# Designing a minibinder against a site-specific integrase

The target is a site-specific integrase from Pseudomonadota, possibly a single domain of it.

Target sequence: MKRAPSLFAYVQSYFTQYLPKQRGASVHTIRAYRDALTMLFKFVAEQRGQEIAFLQIGDIDADAVTRFLDHIEAQRSNSAATRNCRRAAIRGFFKHLLRNDLAHSQQFVRVLAIPAKKARQ

Starting binder sequence: MSKEEKLLKLLEKVKKIVEKYKDKFKDNPEEFKEFVQNVLFAYLFFFEDIEDPESIEEFQEKTFAILEDLLSDQ

Folding the sequences together gives this model.
């Protein structure tokens, strides 16, 4: 019986295997996605008062992601377009999780269901 | 700051975290190795400017070997 991989095992496989080798994603795309996930994980770790390395998959639920997206929109002079850009990066990672981890599939589906915001006009 | 200085700071940070939780894994050496690799990857990936996936894996292997040697002397 195999243990489910940790959150950062999935991060490692996503950024070292899936994106570059299976999707052929550009370095620009990989960096943009890395930056978005770094911001998300730092935000959630700070909210929980724990080291970023100890975040678990269950810590990154739809409520946490929504709070993060609202936070960056409110606190960085960011637009709905910027929020949607960060959302897309997060969605890419959660699709990877959904493909590889059935134990948390309901959580992942809820994250993927977070709506985009319309840009003004 | 040089790559060597950044690596030393990274190793010190990872060592402190690993030592804090080492007793949790004392009966499970393979789980301990996974834990150390996970901590190292998290700090290397998010806190170092390493872009190439093959460089990340090579760097991780080299730093893990050094860290494992340092910790085994404890």
């Amino acid at each position: 019986m195999k243990r489910a991989p940790s959150l950062f095992a999935y991060v490692q496989s996503y950024f070292t295997q899936y994106l570059p080798k299976q999707r052929g994603a550009s370095v620009h795309t990989i960096r943009a996605y890395r930056d978005a996930l770094t911001m998300l994980f730092k935000f959630v770790a700070e909210q929980r008062g724990q080291e970023i390395a100890f975040l678990q998959i269950g810590d990154i639920d739809a409520d946490a992601v929504t709070r993060f997206l609202d936070h960056i929109e409110a606190q960085r002079s960011n637009s709905a377009a910027t929020r949607n850009c960060r959302r897309a990066a997060i969605r890419g990672f959660f699709k990877h999780l959904l493909r590889n981890d059935l134990a948390h599939s309901q959580q992942f589906v809820r994250v993927l269901a977070i709506p985009a915001k319309k840009a003004r006009q | 700051m040089s790559k060597e200085e950044k690596l030393l700071k990274l190793l010190e940070k990872v060592k402190k975290i690993v030592e804090k939780y080492k007793d949790k894994f004392k009966d499970n050496p393979e789980e301990f190795k996974e834990f150390v690799q996970n901590v190292l990857f998290a700090y290397l990936f998010f806190f170092e400017d390493i872009e190439d996936p093959e460089s990340i894996e090579e760097f991780q292997e080299k730093t893990f070997a050094i860290l494992e040697d340092l910790l085994s002397d404890q």

All structures and outcomes here are computed predictions, and none comes from a laboratory measurement.

## Step 1: Y21I and F41T

Q: The binder's Y21, in helix 1, rests on target F54, while its F41, in helix 2, lies against target V11 and Q12. Could Y21I with F41T strengthen binding?

A: No, predicted binding falls, and the starting design remains the current lead. The variant has no reliable placement on the target. Losing two aromatic rings may cost hydrophobic packing, though their effects cannot be separated.

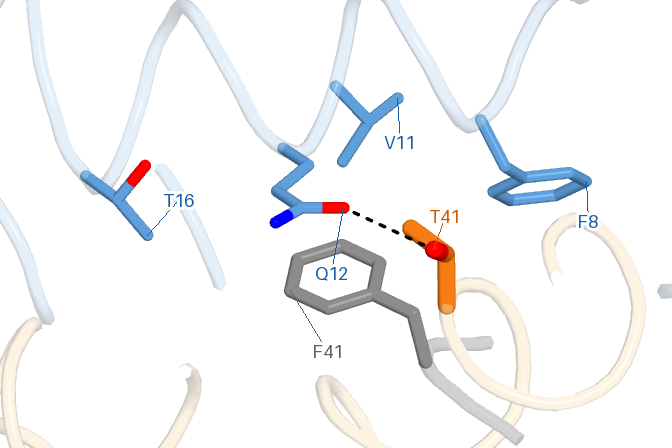
F41T is shown near target F8, V11 and Q12, with the old side chain gray, the new one orange and target residues blue. These views use one predicted model apiece and draw its polar contacts as dashes; the description keeps to bonds found in a majority of the models.

## Step 2: E31Q and N38I

Q: In binder helix 2, E31 forms a salt bridge with target R3, and N38 hydrogen-bonds to target S6. How does a design with E31Q and N38I compare with the current lead?

A: It is predicted to match the lead and is not kept. Its position on the target is uncertain, so contacts cannot explain why losing a charge and a hydrogen-bonding group costs so little.

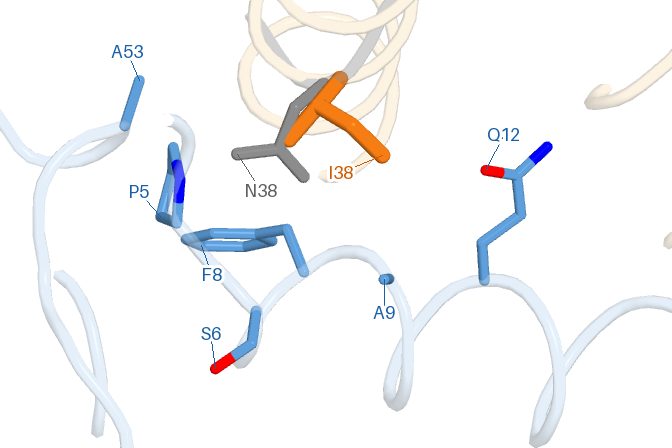
N38I is shown with target S6, F8, A9 and Q12.

## Step 3: E57V

Q: Binder E57, in helix 3, hydrogen-bonds to target Q17. Following E57V, how well does the design bind?

A: It is predicted to bind comparably, and the lead stands. No dependable pose emerges, but valine's side chain cannot make that hydrogen bond, which suggests the bond contributes little.

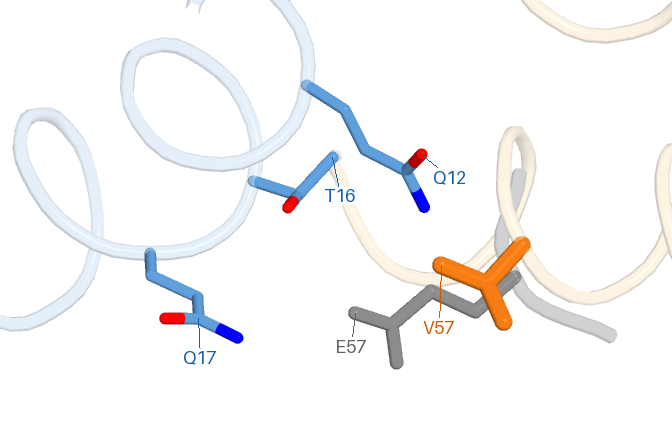
E57V appears beside target Q12, T16 and Q17.

## Step 4: D52N and E57L

Q: Suppose D52N changes a binder loop residue with no regular target partner, while E57L removes the same hydrogen bond to target Q17. What happens to binding?

A: Little change is predicted, and neither mutation is kept. L57 now leans on target T16, so a nonpolar contact may simply stand in for a polar one.

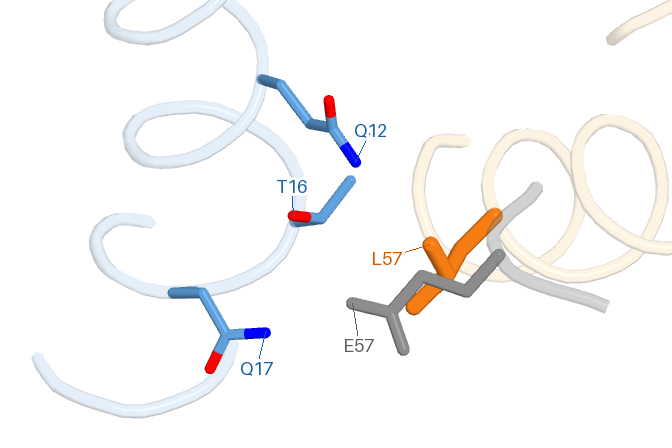
E57L is drawn with target Q12, T16 and Q17.

## Step 5: E31L, A42G and F45W

Q: Along binder helix 2, E31 pairs with target R3, A42 sits against target F8 and A53, and F45 meets target V11, F15 and R34. What is the expected outcome of E31L, A42G and F45W?

A: Predicted binding diminishes, and the variant, whose pose is unclear, is dropped. Any of the three could contribute: leucine cannot form a salt bridge, glycine tends to loosen helices, and tryptophan needs more room than phenylalanine.

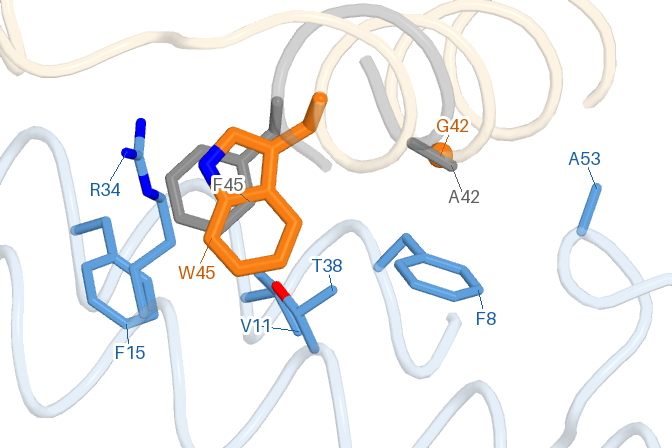
F45W and A42G are shown among target F8, V11, F15, R34 and A53.

## Step 6: F45Y, F47Y and E57N

Q: Binder F45 lies against target V11, F15 and R34, loop residue F47 has no lasting contact, and E57 bonds to target Q17. Could F45Y, F47Y and E57N boost binding?

A: No, binding is expected to drop, and the lead is unchanged. There is no trustworthy pose to inspect. Since position 57 has tolerated other residues, one suspect is the hydroxyl of Y45, which may be costly to bury among nonpolar groups.

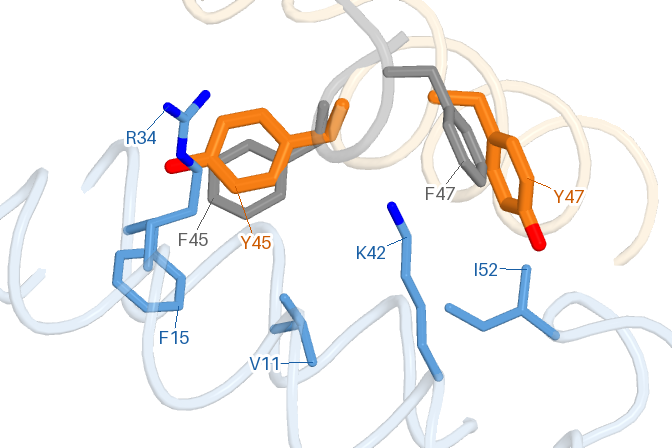
F45Y and F47Y appear with target V11, F15, R34, K42 and I52.

## Step 7: F46T, E48P and E57V

Q: F46, at the end of binder helix 2, contacts target F8, T38 and F41. Binder loop residue E48 grazes target R34, and E57 bonds to target Q17. How do F46T, E48P and E57V fare against the current lead?

A: The variant is predicted to outperform it, and all three mutations carry forward. T46 fits against target T38 and I52, V57 meets target T16, and P48 has no consistent partner. Elsewhere, binder K13 gains a salt bridge to target E51, and binder L44 and E51 form backbone hydrogen bonds with target R34.

A smaller residue at 46 and a stiffer loop may let the backbone settle around target R34. E57V alone was neutral in step 3, which points toward the other two mutations without distinguishing them.

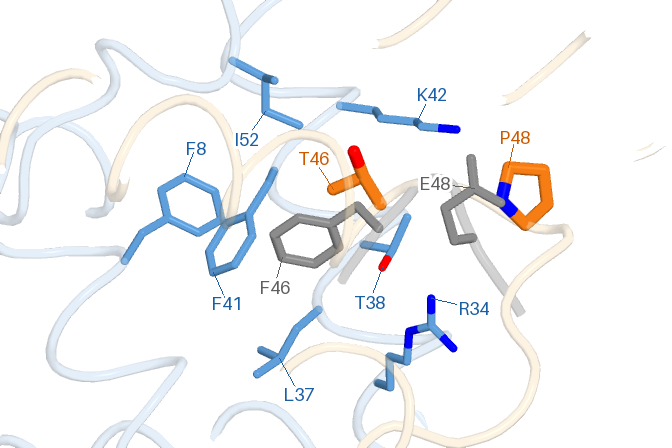
F46T and E48P are shown with target F8, R34, T38, F41 and I52.

## Step 8: F25V and F41Y

Q: Binder F25, in helix 1, has no regular target contact, while binder F41 covers target F8, V11 and Q12. If F25V and F41Y are introduced, what happens to binding?

A: It is predicted to weaken, so both are discarded. Y41 keeps target F8 and Q12 but loses V11. The binder also loses its K13 salt bridge and its E51 backbone bond. The hydroxyl may displace the ring, or the smaller V25 may loosen the binder's own fold.

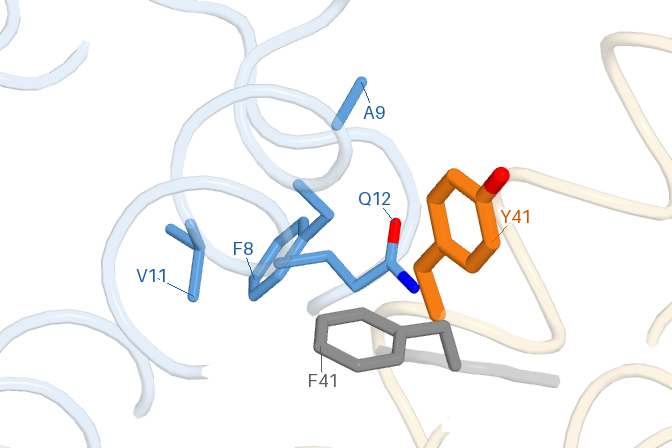
F41Y is drawn beside target F8, A9, V11 and Q12.

## Step 9: A42R, F45Q and P53G

Q: Binder A42 touches target F8 and A53, and F45 now nestles among target V11, F15, R34, L37 and F41. P53, in binder helix 3, rests on target I30. What should we expect from A42R, F45Q and P53G?

A: Predicted binding falls sharply, and the lead stays. No reliable pose is found. Plausibly, a long charged residue at 42 and a polar one at 45 suit this hydrophobic surface poorly, while glycine adds flexibility.

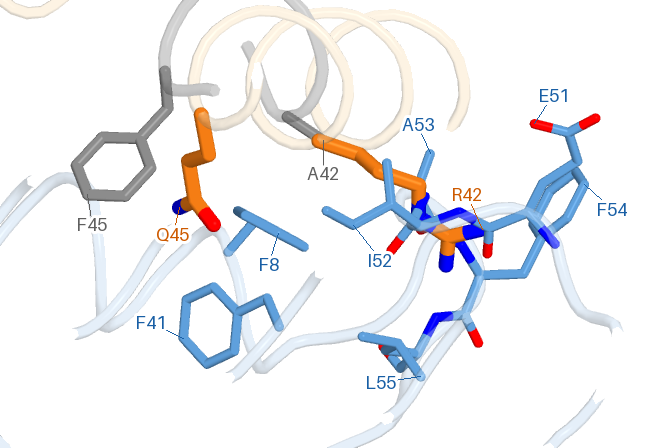
F45Q and A42R are shown near target F8, F41, I52 and A53, with the variant laid onto the earlier design's pose.

## Step 10: A42M and Q60L

Q: Binder A42 sits against target F8 and A53, while Q60, in helix 3, only brushes target Q12. Could A42M with Q60L tighten binding?

A: No, modelled binding declines, and neither is kept. M42 reaches target F8, F41 and I52, and binder N38 gains contact with target F8. However, binder T46 leaves target I52, and binder L44 and E51 lose their backbone bonds to target R34. Methionine may prop the surfaces apart, though Q60L could share the blame.

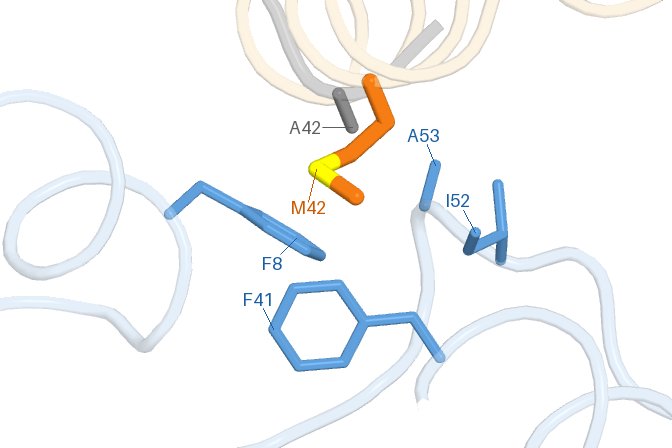
A42M appears among target F8, F41, I52 and A53.

## Step 11: E34F

Q: E34, in binder helix 2, makes only glancing contact with target R3. How does E34F measure up to the current lead?

A: The prediction is about level, and the mutation is left behind. F34 finds no steady partner, so the ring probably has no target surface to bury.

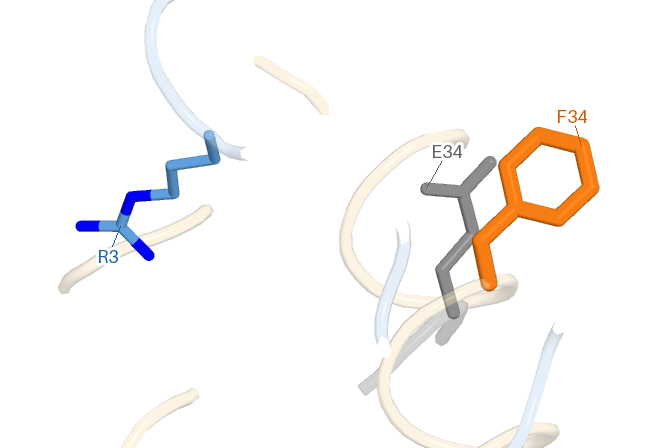
E34F is shown with target R3.

## Step 12: P53I

Q: Binder P53, at the start of helix 3, contacts target I30. After P53I, how does binding compare with that of the current lead?

A: It is predicted to be far better, and this design becomes the lead. I53 packs against target F15 instead, while binder E51 loses its backbone bond to target R34. As the only mutation, P53I earns the credit. Its branched hydrocarbon side chain probably fits the aromatic ring well enough to outweigh the lost bond.

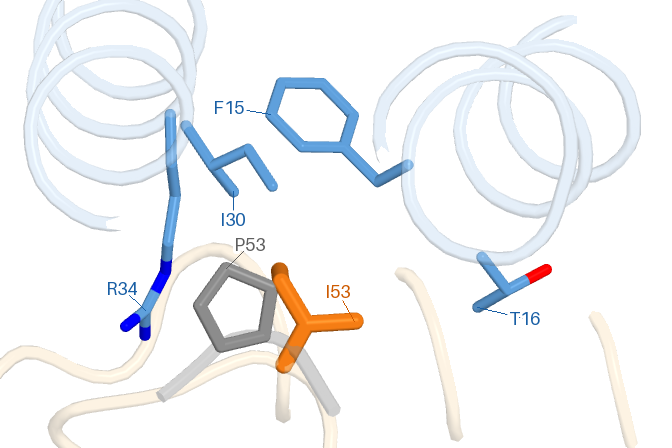
P53I is drawn with target F15, T16, I30 and R34.

## Step 13: F47N and D73K

Q: Binder loop residue F47 now makes a backbone hydrogen bond to target R34, and D73, late in helix 3, has no stable contact. Suppose F47N and D73K are made. What becomes of binding?

A: It is expected to improve, and both join the lead. N47 keeps the backbone bond, K73 has no regular partner, and binder T46 gains contact with target F8. These small changes do not clearly explain the gain. Asparagine may favor the loop's shape, or the charge reversal may help indirectly.

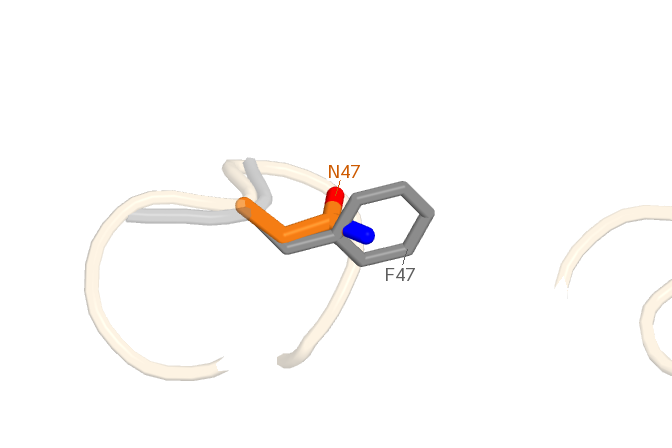
F47N is shown with no target residue close enough to be drawn.

## Step 14: V18A and Y43F

Q: V18, in binder helix 1, lacks a steady target contact. Y43, in helix 2, hydrogen-bonds to target E51 and lies on target I52 and A53. What is the expected result of V18A with Y43F?

A: Predicted binding is about unchanged, so the lead is retained. F43 gives up the hydrogen bond but keeps both packing partners, suggesting that the ring matters more than its hydroxyl.

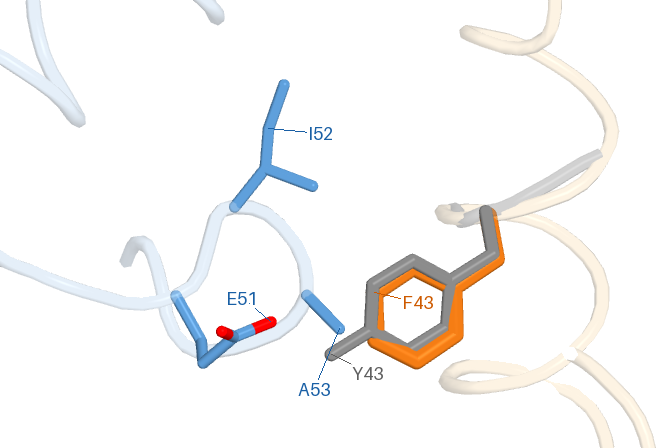
Y43F appears beside target E51, I52 and A53.

## Step 15: E51Q and I53F

Q: The binder's loop residue E51 skims target R31 and R34, and its I53 presses on target F15. Could E51Q with I53F enhance binding?

A: No, predicted binding is far weaker, and both are rejected. F53 touches target F15, I30 and R34, Q51 remains peripheral, and binder Y43 adds packing against target E51. The added contacts do not explain the loss. The ring may fit awkwardly, or removing a negative charge near two target arginines may cost attraction.

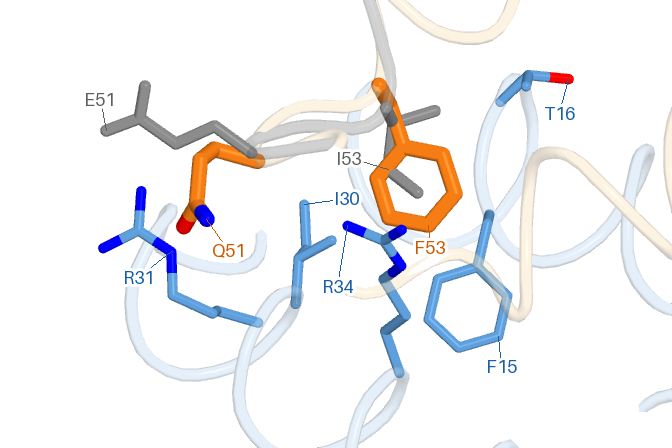
I53F and E51Q are shown with target F15, I30, R31 and R34.

## Step 16: I53Y and I56Q

Q: In binder helix 3, I53 contacts target F15 and I56 lies along target R34. How does a variant with I53Y and I56Q compare with the current lead?

A: It is predicted to fall far short and is set aside. Y53 leaves target F15 for I30, R31 and R34, hydrogen-bonding to the backbone of the first two. Q56 merely grazes target T16. The new bonds apparently cannot replace the packing of the two isoleucines.

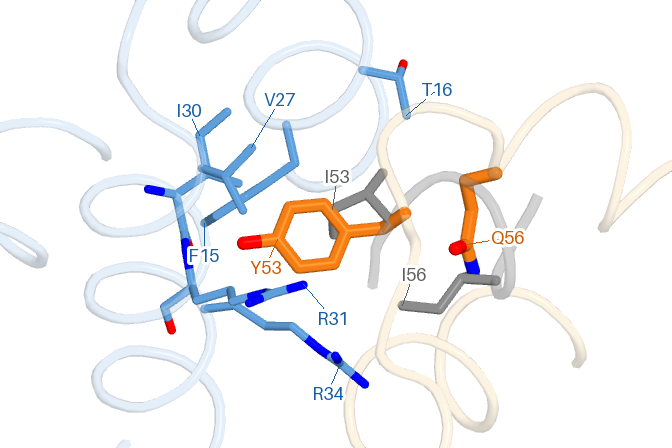
I53Y and I56Q are drawn with target F15, T16, I30, R31 and R34.

## Step 17: T46Q, I50Y and V57N

Q: Binder T46 fits against target F8, T38 and I52 and has a backbone bond to target K42. Binder loop residue I50 has a backbone bond to target R34, and V57 lightly touches target T16. Following T46Q, I50Y and V57N, how does binding compare?

A: It is computed to be far worse, and the lead holds. Q46 contacts target K42 and I52 but loses F8 and T38. Y50 keeps its backbone bond, and N57 brushes target Q12 and T16. Binder E51 regains its backbone bond and I53 reaches target T16, but I56 comes off target R34. Glutamine may be too long and polar for threonine's niche, although this step does not isolate it.

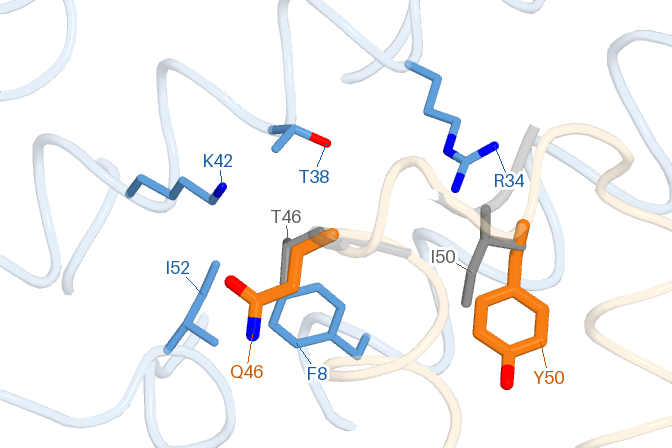
T46Q and I50Y appear with target F8, R34, T38, K42 and I52.

## Step 18: F35N, I50Y and E51V

Q: F35, in binder helix 2, rests on target F54. In the binder's loop, I50 has a backbone bond to target R34, and E51 skims target R31 and R34. What happens if F35N, I50Y and E51V are introduced?

A: Binding is predicted to weaken, and none is kept. N35 loses target F54, the backbone bond passes from binder position 50 to V51, and binder I56 again leaves target R34. Lost aromatic packing, a shifted loop or the missing charge could each be responsible.

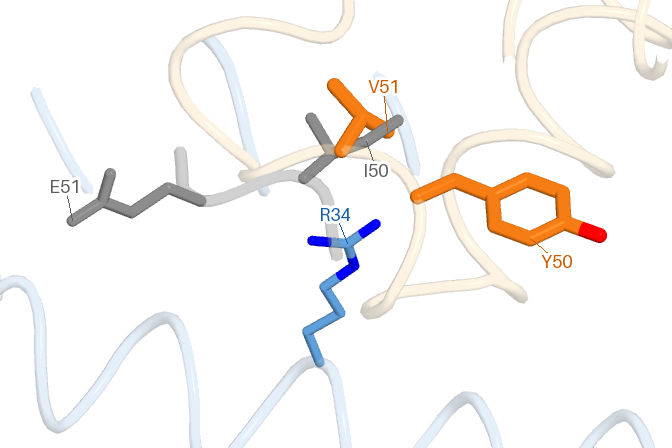
E51V and I50Y are shown near target R34, with the old binder laid onto the new pose.

## Step 19: F41Y and Q60M

Q: Binder F41 covers target F8, V11 and Q12, and binder Q60 now hydrogen-bonds to that same Q12. What outcome is expected from F41Y with Q60M?

A: Predicted binding diminishes, leaving the lead in place. Y41 keeps the same partners, M60 loses the hydrogen bond, and binder I56 slips off target R34. The lost bond may matter, and F41Y also accompanied a decline in step 8, hinting that its hydroxyl is unwelcome.

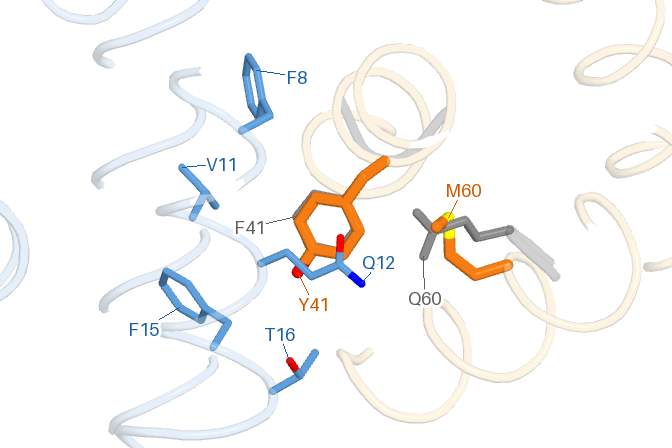
F41Y and Q60M are drawn with target F8, V11, Q12, F15 and T16.

## What this target wants

The best design is the lead from step 13, carrying F46T, F47N, E48P, P53I, E57V and D73K. It is predicted to bind far better than the start, with a confidently modelled interface.

Final binder sequence: MSKEEKLLKLLEKVKKIVEKYKDKFKDNPEEFKEFVQNVLFAYLFTNPDIEDIESIVEFQEKTFAILEDLLSKQ

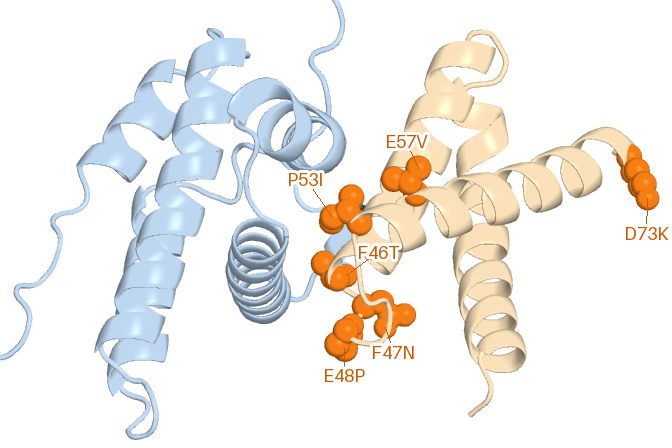
The whole final complex shows the target in pale blue, the binder in pale orange and the side chains that differ from the start as orange spheres.

The predictions favor a largely hydrophobic face on binder helix 2: phenylalanines at 41 and 45 over target F8, V11 and F15, a small alanine at 42, and a compact threonine at 46. Binder Y21 and F35 cover target F54, and either tyrosine or phenylalanine at 43 covers target I52 and A53.

The clearest single gain is isoleucine at binder position 53, against target F15. Nearby, target R34 is held by backbone hydrogen bonds from binder residues 44, 45, 47 and 50 and by packing from I56, so loop shape probably matters too. The predictions also lean toward keeping binder E51 and Q60, while positions 34 and 57 appear tolerant.

They disfavor designs with aromatic rings at binder position 50 or 53, glycine or long side chains at 42, tryptophan at 45, glutamine at 46, or more polar residues at 35, 41, 45 and 56. These warnings all come from combined mutations, so each is an inference about the individual position.